# A helical minibinder for a cyanobacterial cold-shock protein

Our target is a cold-shock protein from Cyanophyceae, or possibly one domain of it: MPTLGASGLPVLQGVVRWFDLKAGSGMISRDDTGEDVFFNFTAIPGEGYRIVQAGTQVKFELVEGRYGLTARNVQIQPS

And here is the 88-residue minibinder we start from: MSEKERVASVLASAERMTEEMKRVVREWKKNGVDKEQRRIYMNKMYEIFDSLQEILEESDDEEVFEKVEKAWDRLMGILQEFLAIVFR

Predicted structure:
Amino acid sequence: MPTLGASGLPVLQGVVRWFDLKAGSGMISRDDTGEDVFFNFTAIPGEGYRIVQAGTQVKFELVEGRYGLTARNVQIQPS
Amino acid sequence: MSEKERVASVLASAERMTEEMKRVVREWKKNGVDKEQRRIYMNKMYEIFDSLQEILEESDDEEVFEKVEKAWDRLMGILQEFLAIVFR
Repeated sequence: MPTLGASGLPVLQGVVRWFDLKAGSGMISRDDTGEDVFFNFTAIPGEGYRIVQAGTQVKFELVEGRYGLTARNVQIQPS
Repeated sequence: MSEKERVASVLASAERMTEEMKRVVREWKKNGVDKEQRRIYMNKMYEIFDSLQEILEESDDEEVFEKVEKAWDRLMGILQEFLAIVFR
């Protein structure tokens, strides 16, 4: 049963597959399905530069965007 | 404030920030990066990107999408230049 975030959206876990610094966007591979989920840097909350490295474990909210599945509220998890 | 007025306000803010950051980047290339101001300018740009993203998620108007995408691309171009000189 998925945990719901503050917005009521499902909170999922995954691994950042890649992040393109120039485009400010990347992909997360969902732990539960293996599906790729797009995100841009506005999904990364907090202070400082909104950058994440490939291989980083994350939690995120899954949303259906205009062009497919996207992630919001991407939070880096300790490894 | 109406949705149309909010969209216009955000687009105007993005345009002003793009032009301001062009001047800032030129100045910093010539005279060196102002380390105390770099985080402030970065956060200002991020706030505008956040507002642009909210519009994309909330609007179903194609003209709005086109205007936001154009503003996004212009501001993204200058953010890329900003990051290149900050992280050098």

The site is made largely of loops. In the middle sit the target's N40, F41 and T42, next to a loop running through E47, G48, Y49, R50 and I51. Around the edges, the target offers a loop bearing K22 and A23, along with R66 and R72. The binder meets all this with its second and third helices.

Every structure and outcome I describe comes from computation, with nothing measured by experiment. Each mutant is built on the best design so far and compared with it.

## The target's Y49 loop and R66

We begin with two substitutions together, Y to I at position 46 and E to H at position 62. So here's the deal with this mutant: it is predicted to bind far worse. In the starting design, binder Y46 on helix 2 lies against target F41, Y49 and R50 and hydrogen-bonds to the backbone of R50. Binder E62 on helix 3 forms a salt bridge with target R66. Isoleucine has no side-chain group for that hydrogen bond, and histidine has no negative charge. But the mutant can't be placed reliably on the target, so we have no new contacts to inspect and can't divide the blame. We keep the starting design.

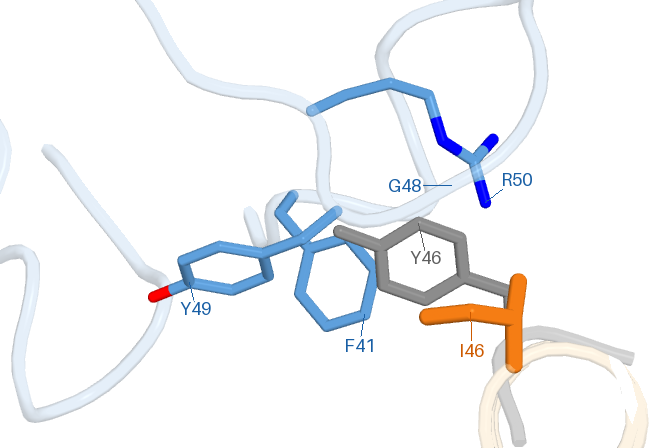
Y to I at position 46, near target F41, G48, Y49 and R50, with the old side chain in gray, the new one in orange and the target's residues in blue. These views use one predicted model apiece and draw its polar contacts as dashes; only those that persist from model to model count as bonds in the text.

Next comes E to M at position 62, on its own. What this does to predicted binding is reduce it. The salt bridge with target R66 disappears, and methionine finds no lasting contact to replace it. I infer that this spot favors a negative charge opposite the arginine. E62 stays.

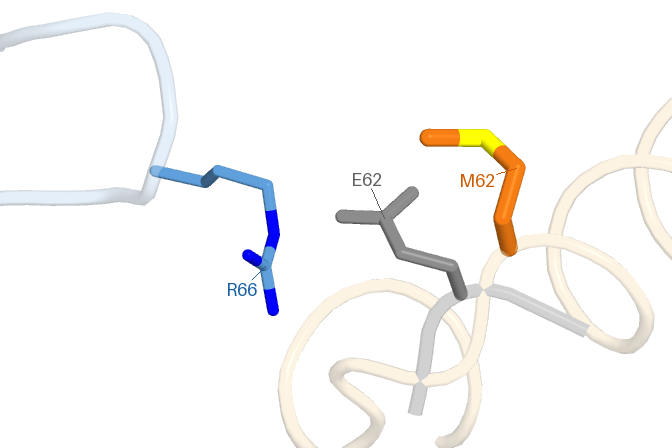
E to M at position 62, with target R66.

Now go to the end of helix 3, for F to L at position 87. This mutant's affinity is estimated to be higher than that of the best design so far. The phenylalanine touches target Y49 and I51, while the leucine touches only Y49, so the contacts don't explain the gain. Perhaps the smaller, more flexible side chain settles more easily beside the tyrosine ring. We carry L87 forward.

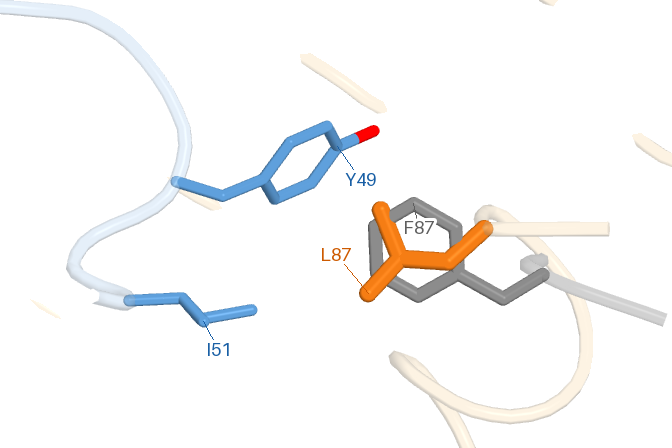
F to L at position 87, with target Y49 and I51.

Back on helix 2, we have Y to N at position 46. Here's the deal with this one: it is predicted to bind better. Asparagine gives up the tyrosine's contacts with target F41 and Y49, still rests against R50, and hydrogen-bonds to the backbone of G48 instead of R50. Notice what happens elsewhere, too. Binder N43 now meets target E47 and also hydrogen-bonds to the G48 backbone, while binder L83 reaches target L21. Glycine leaves its backbone unusually accessible, and removing the bulky ring plausibly lets short amides get close enough to use it. N46 joins the best design so far.

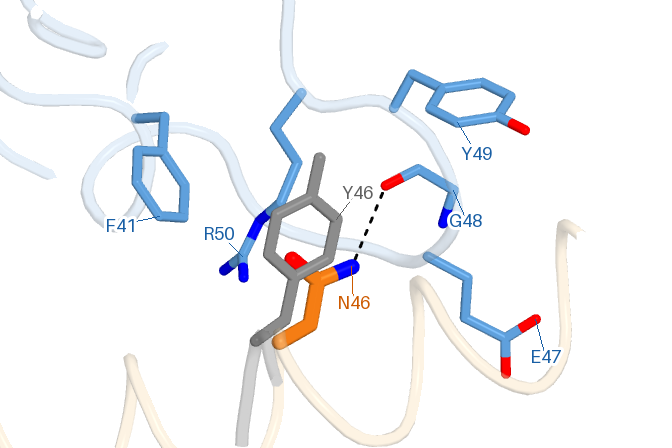
Y to N at position 46, with target F41, E47, G48, Y49 and R50.

## Around the target's G48 and K22

The next mutant combines M to T at position 42, on helix 2, with Q to R at position 80, on helix 3. What the pair does to modelled binding is weaken it. Threonine touches target G48 and Y49, as methionine does, though a short, branched side chain may cover them less well. Arginine stays against target K22 but lacks the glutamine's hydrogen bond to its backbone. Either change could be responsible, and we keep neither from this mutant.

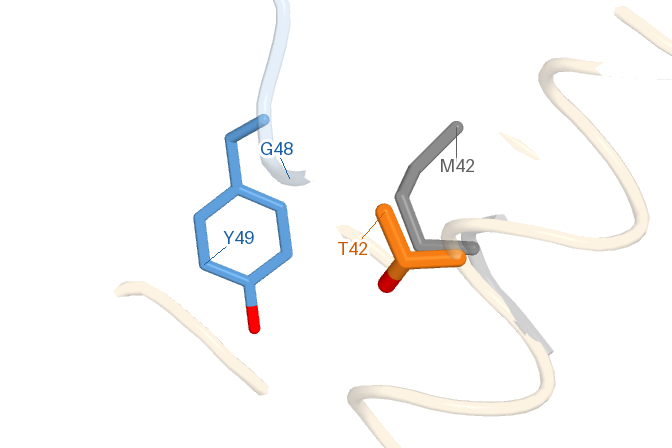
M to T at position 42, with target G48 and Y49.

Now take R to M at position 39, again with Q to R at position 80. The affinity is estimated to be higher than that of the best design so far. Binder R39, on helix 2, starts out in a salt bridge with target E47, but by this stage it only grazes that residue. Methionine instead lies against target G48 and Y49, a sensible place for a flexible, nonpolar chain. And this time binder R80 keeps both the contact with target K22 and the hydrogen bond to its backbone. The new methionine contacts are a tempting explanation, but neither substitution is tested alone. Both go forward.

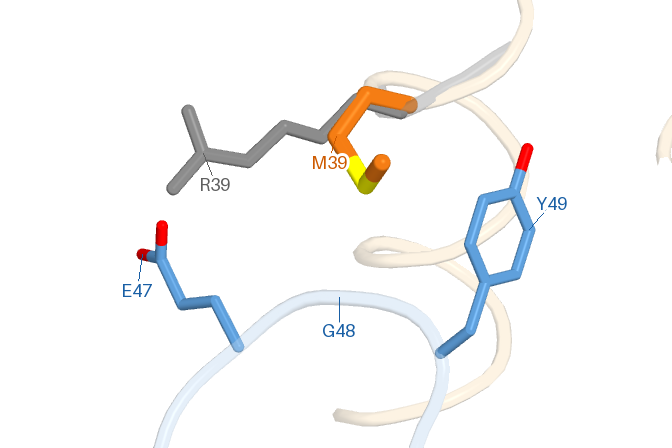
R to M at position 39, with target E47, G48 and Y49.

Then we have N to Q at position 43, on helix 2, with L to V at position 79, on helix 3. The story here is that predicted binding gets much worse. Glutamine has the same amide as asparagine on a chain one carbon longer, yet it loses the hydrogen bond to the target's G48 backbone and merely brushes E47 and G48. Binder M42 loses touch with G48 as well. Meanwhile, binder L79 has only a marginal contact with target F41, and valine has none that persists. I suspect amide reach matters, although the valine could also disturb the binder's own core. N43 and L79 stay.

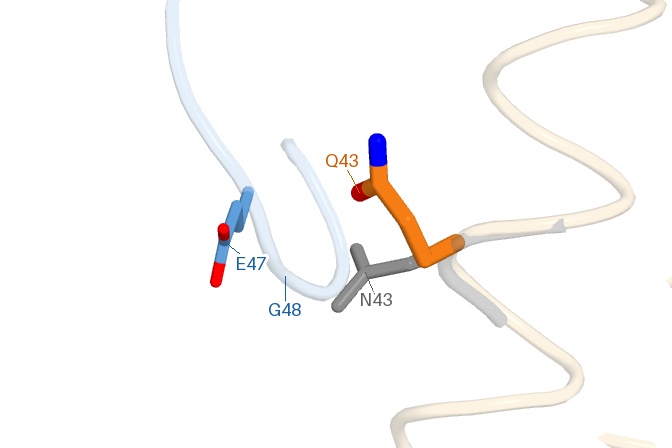
N to Q at position 43, with target E47 and G48.

Next is N to V at position 46, together with R to A at position 80. What this does to computed binding is cut it sharply. Valine touches target F41, G48 and Y49, but it loses the R50 contact and can't make asparagine's hydrogen bond to G48. Alanine still touches target K22, again without the backbone hydrogen bond. The surroundings shift too: binder M76 gains target A23 and G24, and binder L79 gains target Y49, while binder M39 leaves target G48 and Y49 and binder M42 leaves G48. The new nonpolar contacts apparently don't make up for what is lost, though we can't separate the two substitutions. We hold on to N46 and R80.

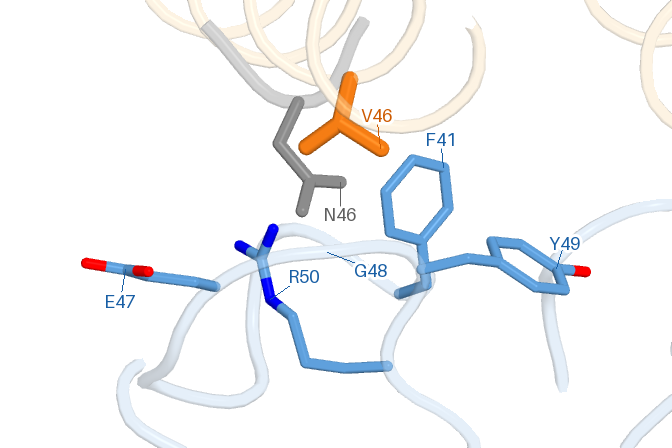
N to V at position 46, with target F41, E47, G48, Y49 and R50.

## The target's R66 and central patch, and the binder's first helix

We return to helix 3 for E to D at position 62. The estimated affinity is close to that of the best design so far. Aspartate is shorter, but it still forms the salt bridge with target R66. Set beside the methionine result, this suggests that charge matters more here than exact length. With no clear gain, we stay with E62.

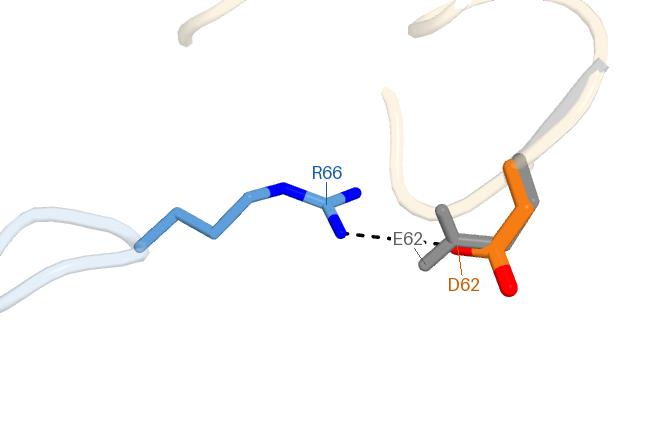
E to D at position 62, with target R66.

Now pair F to L at position 49 with E to Y at position 62. So here's the deal: this mutant is predicted to bind far worse. On helix 2, leucine still contacts target F41, but it has no aromatic ring to offer. Tyrosine at 62 loses the salt bridge with target R66 and makes no stable contact in its place. That fits the apparent preference for an acid there, but the leucine may add a cost of its own. Neither is adopted.

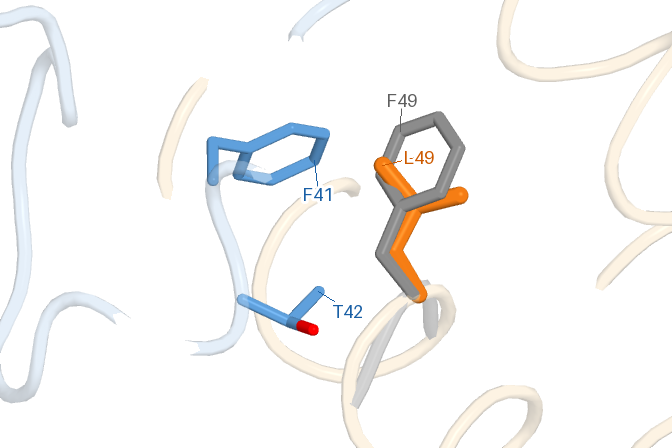
F to L at position 49, with target F41 and T42.

Further along helix 2 comes Q to G at position 53. What this does to predicted binding is reduce it greatly. The glutamine hydrogen-bonds to target N40 and rests against T42, and glycine does neither. Binder M76 picks up target G24, evidently without compensating. Glycine also tends to loosen a helix, so the cost could reflect both lost contacts and a less stable scaffold. Q53 stays.

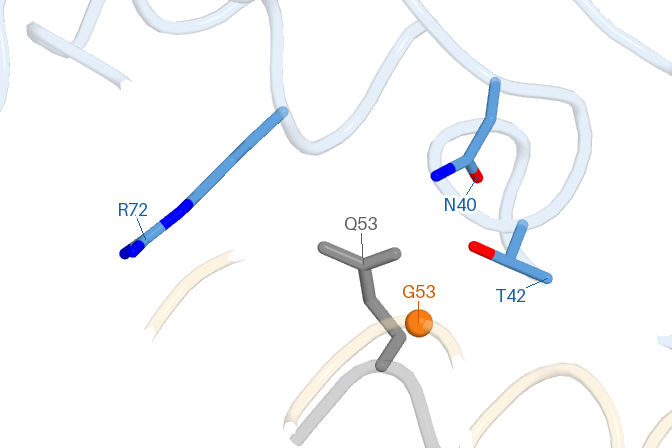
Q to G at position 53, with target N40, T42 and R72.

Over on helix 1, we have S to A at position 9. The affinity is estimated to be about the same as that of the best design so far. Neither residue makes sustained contact with the target. Alanine generally suits a helix, but any such benefit doesn't show up here, and we leave S9 in place.

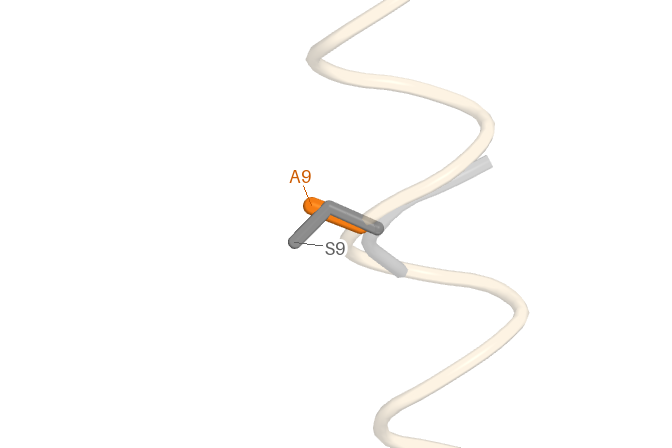
S to A at position 9, with no target residue close enough to be drawn.

## Facing the target's R72 and R50

Next, on helix 2, is E to D at position 57. The deal here is that the mutant is predicted to bind about as well as before. Glutamate forms a salt bridge with target R72, and the shorter aspartate doesn't hold on to it. So a salt bridge can vanish at little apparent cost, perhaps because water competes well for these charges. We keep E57.

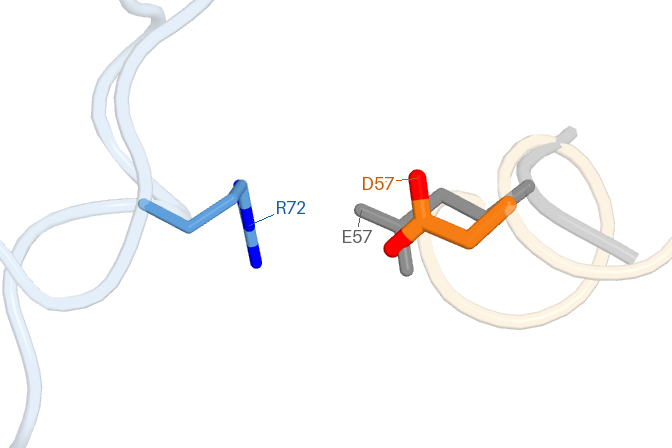
E to D at position 57, with target R72.

On the same helix, take D to G at position 50. What this does to modelled binding is lower it by a wide margin. Binder D50 forms a salt bridge with target R50, whereas glycine manages only a glancing contact with target T42. This charge pair sits beside the central patch and may be much more valuable, although glycine's effect on the helix could contribute. D50 remains.

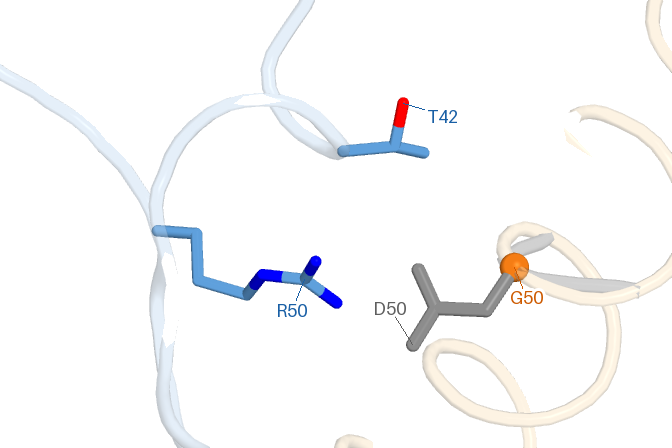
D to G at position 50, with target T42 and R50.

Now we combine D to Y at position 50 with M to N at position 76. The affinity is estimated to be far lower than that of the best design so far. Tyrosine removes the charge that pairs with target R50 and adds bulk. On helix 3, asparagine puts a polar group where methionine lies against target F41. Both are plausible liabilities, but the model finds no trustworthy arrangement of the complex, so we can't say which dominates. Neither goes forward.

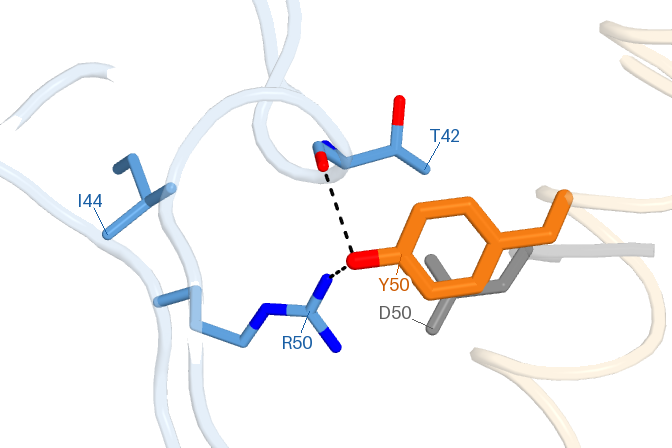
D to Y at position 50, with target T42, I44 and R50.

Then there is E to A at position 57. Here's the deal with this mutant: predicted binding is essentially unchanged. The salt bridge with target R72 goes, and alanine makes no lasting contact. Binder Q53 now leans against target R72, while binder M42 loses target G48. Taken with the aspartate result, this suggests the bridge is dispensable. With nothing gained, E57 stays.

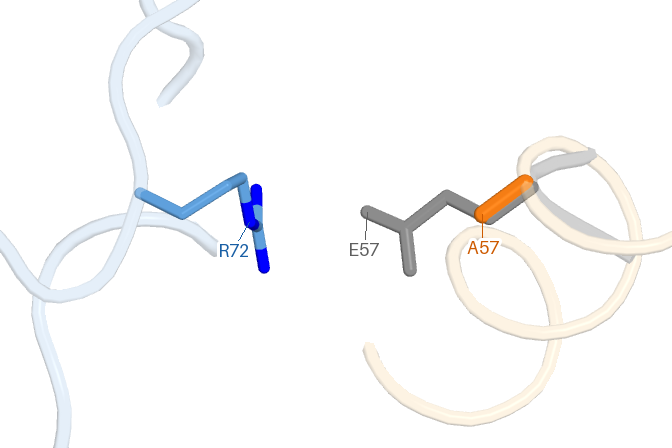
E to A at position 57, with target R72.

## The whole interface

The best design overall carries F to L at position 87, Y to N at position 46, R to M at position 39 and Q to R at position 80. It is predicted to bind far better than the starting design, and its interface is modelled with confidence.

Here is its sequence: MSEKERVASVLASAERMTEEMKRVVREWKKNGVDKEQRMIYMNKMNEIFDSLQEILEESDDEEVFEKVEKAWDRLMGILREFLAIVLR

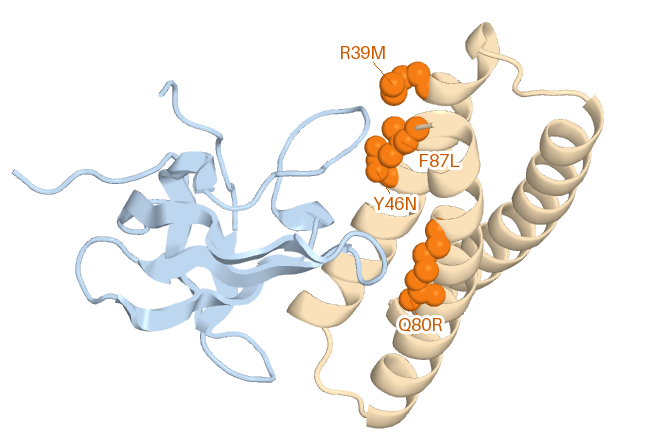
The whole final complex, with the target in pale blue, the binder in pale orange and the side chains that differ from the start as orange spheres.

So what does this target want from a binder? The predictions favor short amides at binder positions 43 and 46, hydrogen-bonding to the backbone of target G48, with the clearest evidence at 46. Around target Y49, the favored design places nonpolar side chains: M39, M42, L83, V86 and L87. It covers target F41 with F49, W72 and M76, and reaches the target's K22 backbone with R80. Of all these supporting residues, only L87 is tested by itself.

The predictions also favor glutamine at binder position 53, facing target N40 and T42, aspartate at 50, facing target R50, and either acid at 62, facing target R66. Positions 9 and 57 tolerate the substitutions tried. Avoid glycine at 50 or 53 and uncharged residues at 62. And be wary of giving up hydrogen bonds to the target's backbone, since the mutants that do so without a replacement are predicted to bind worse, though each carries more than one change.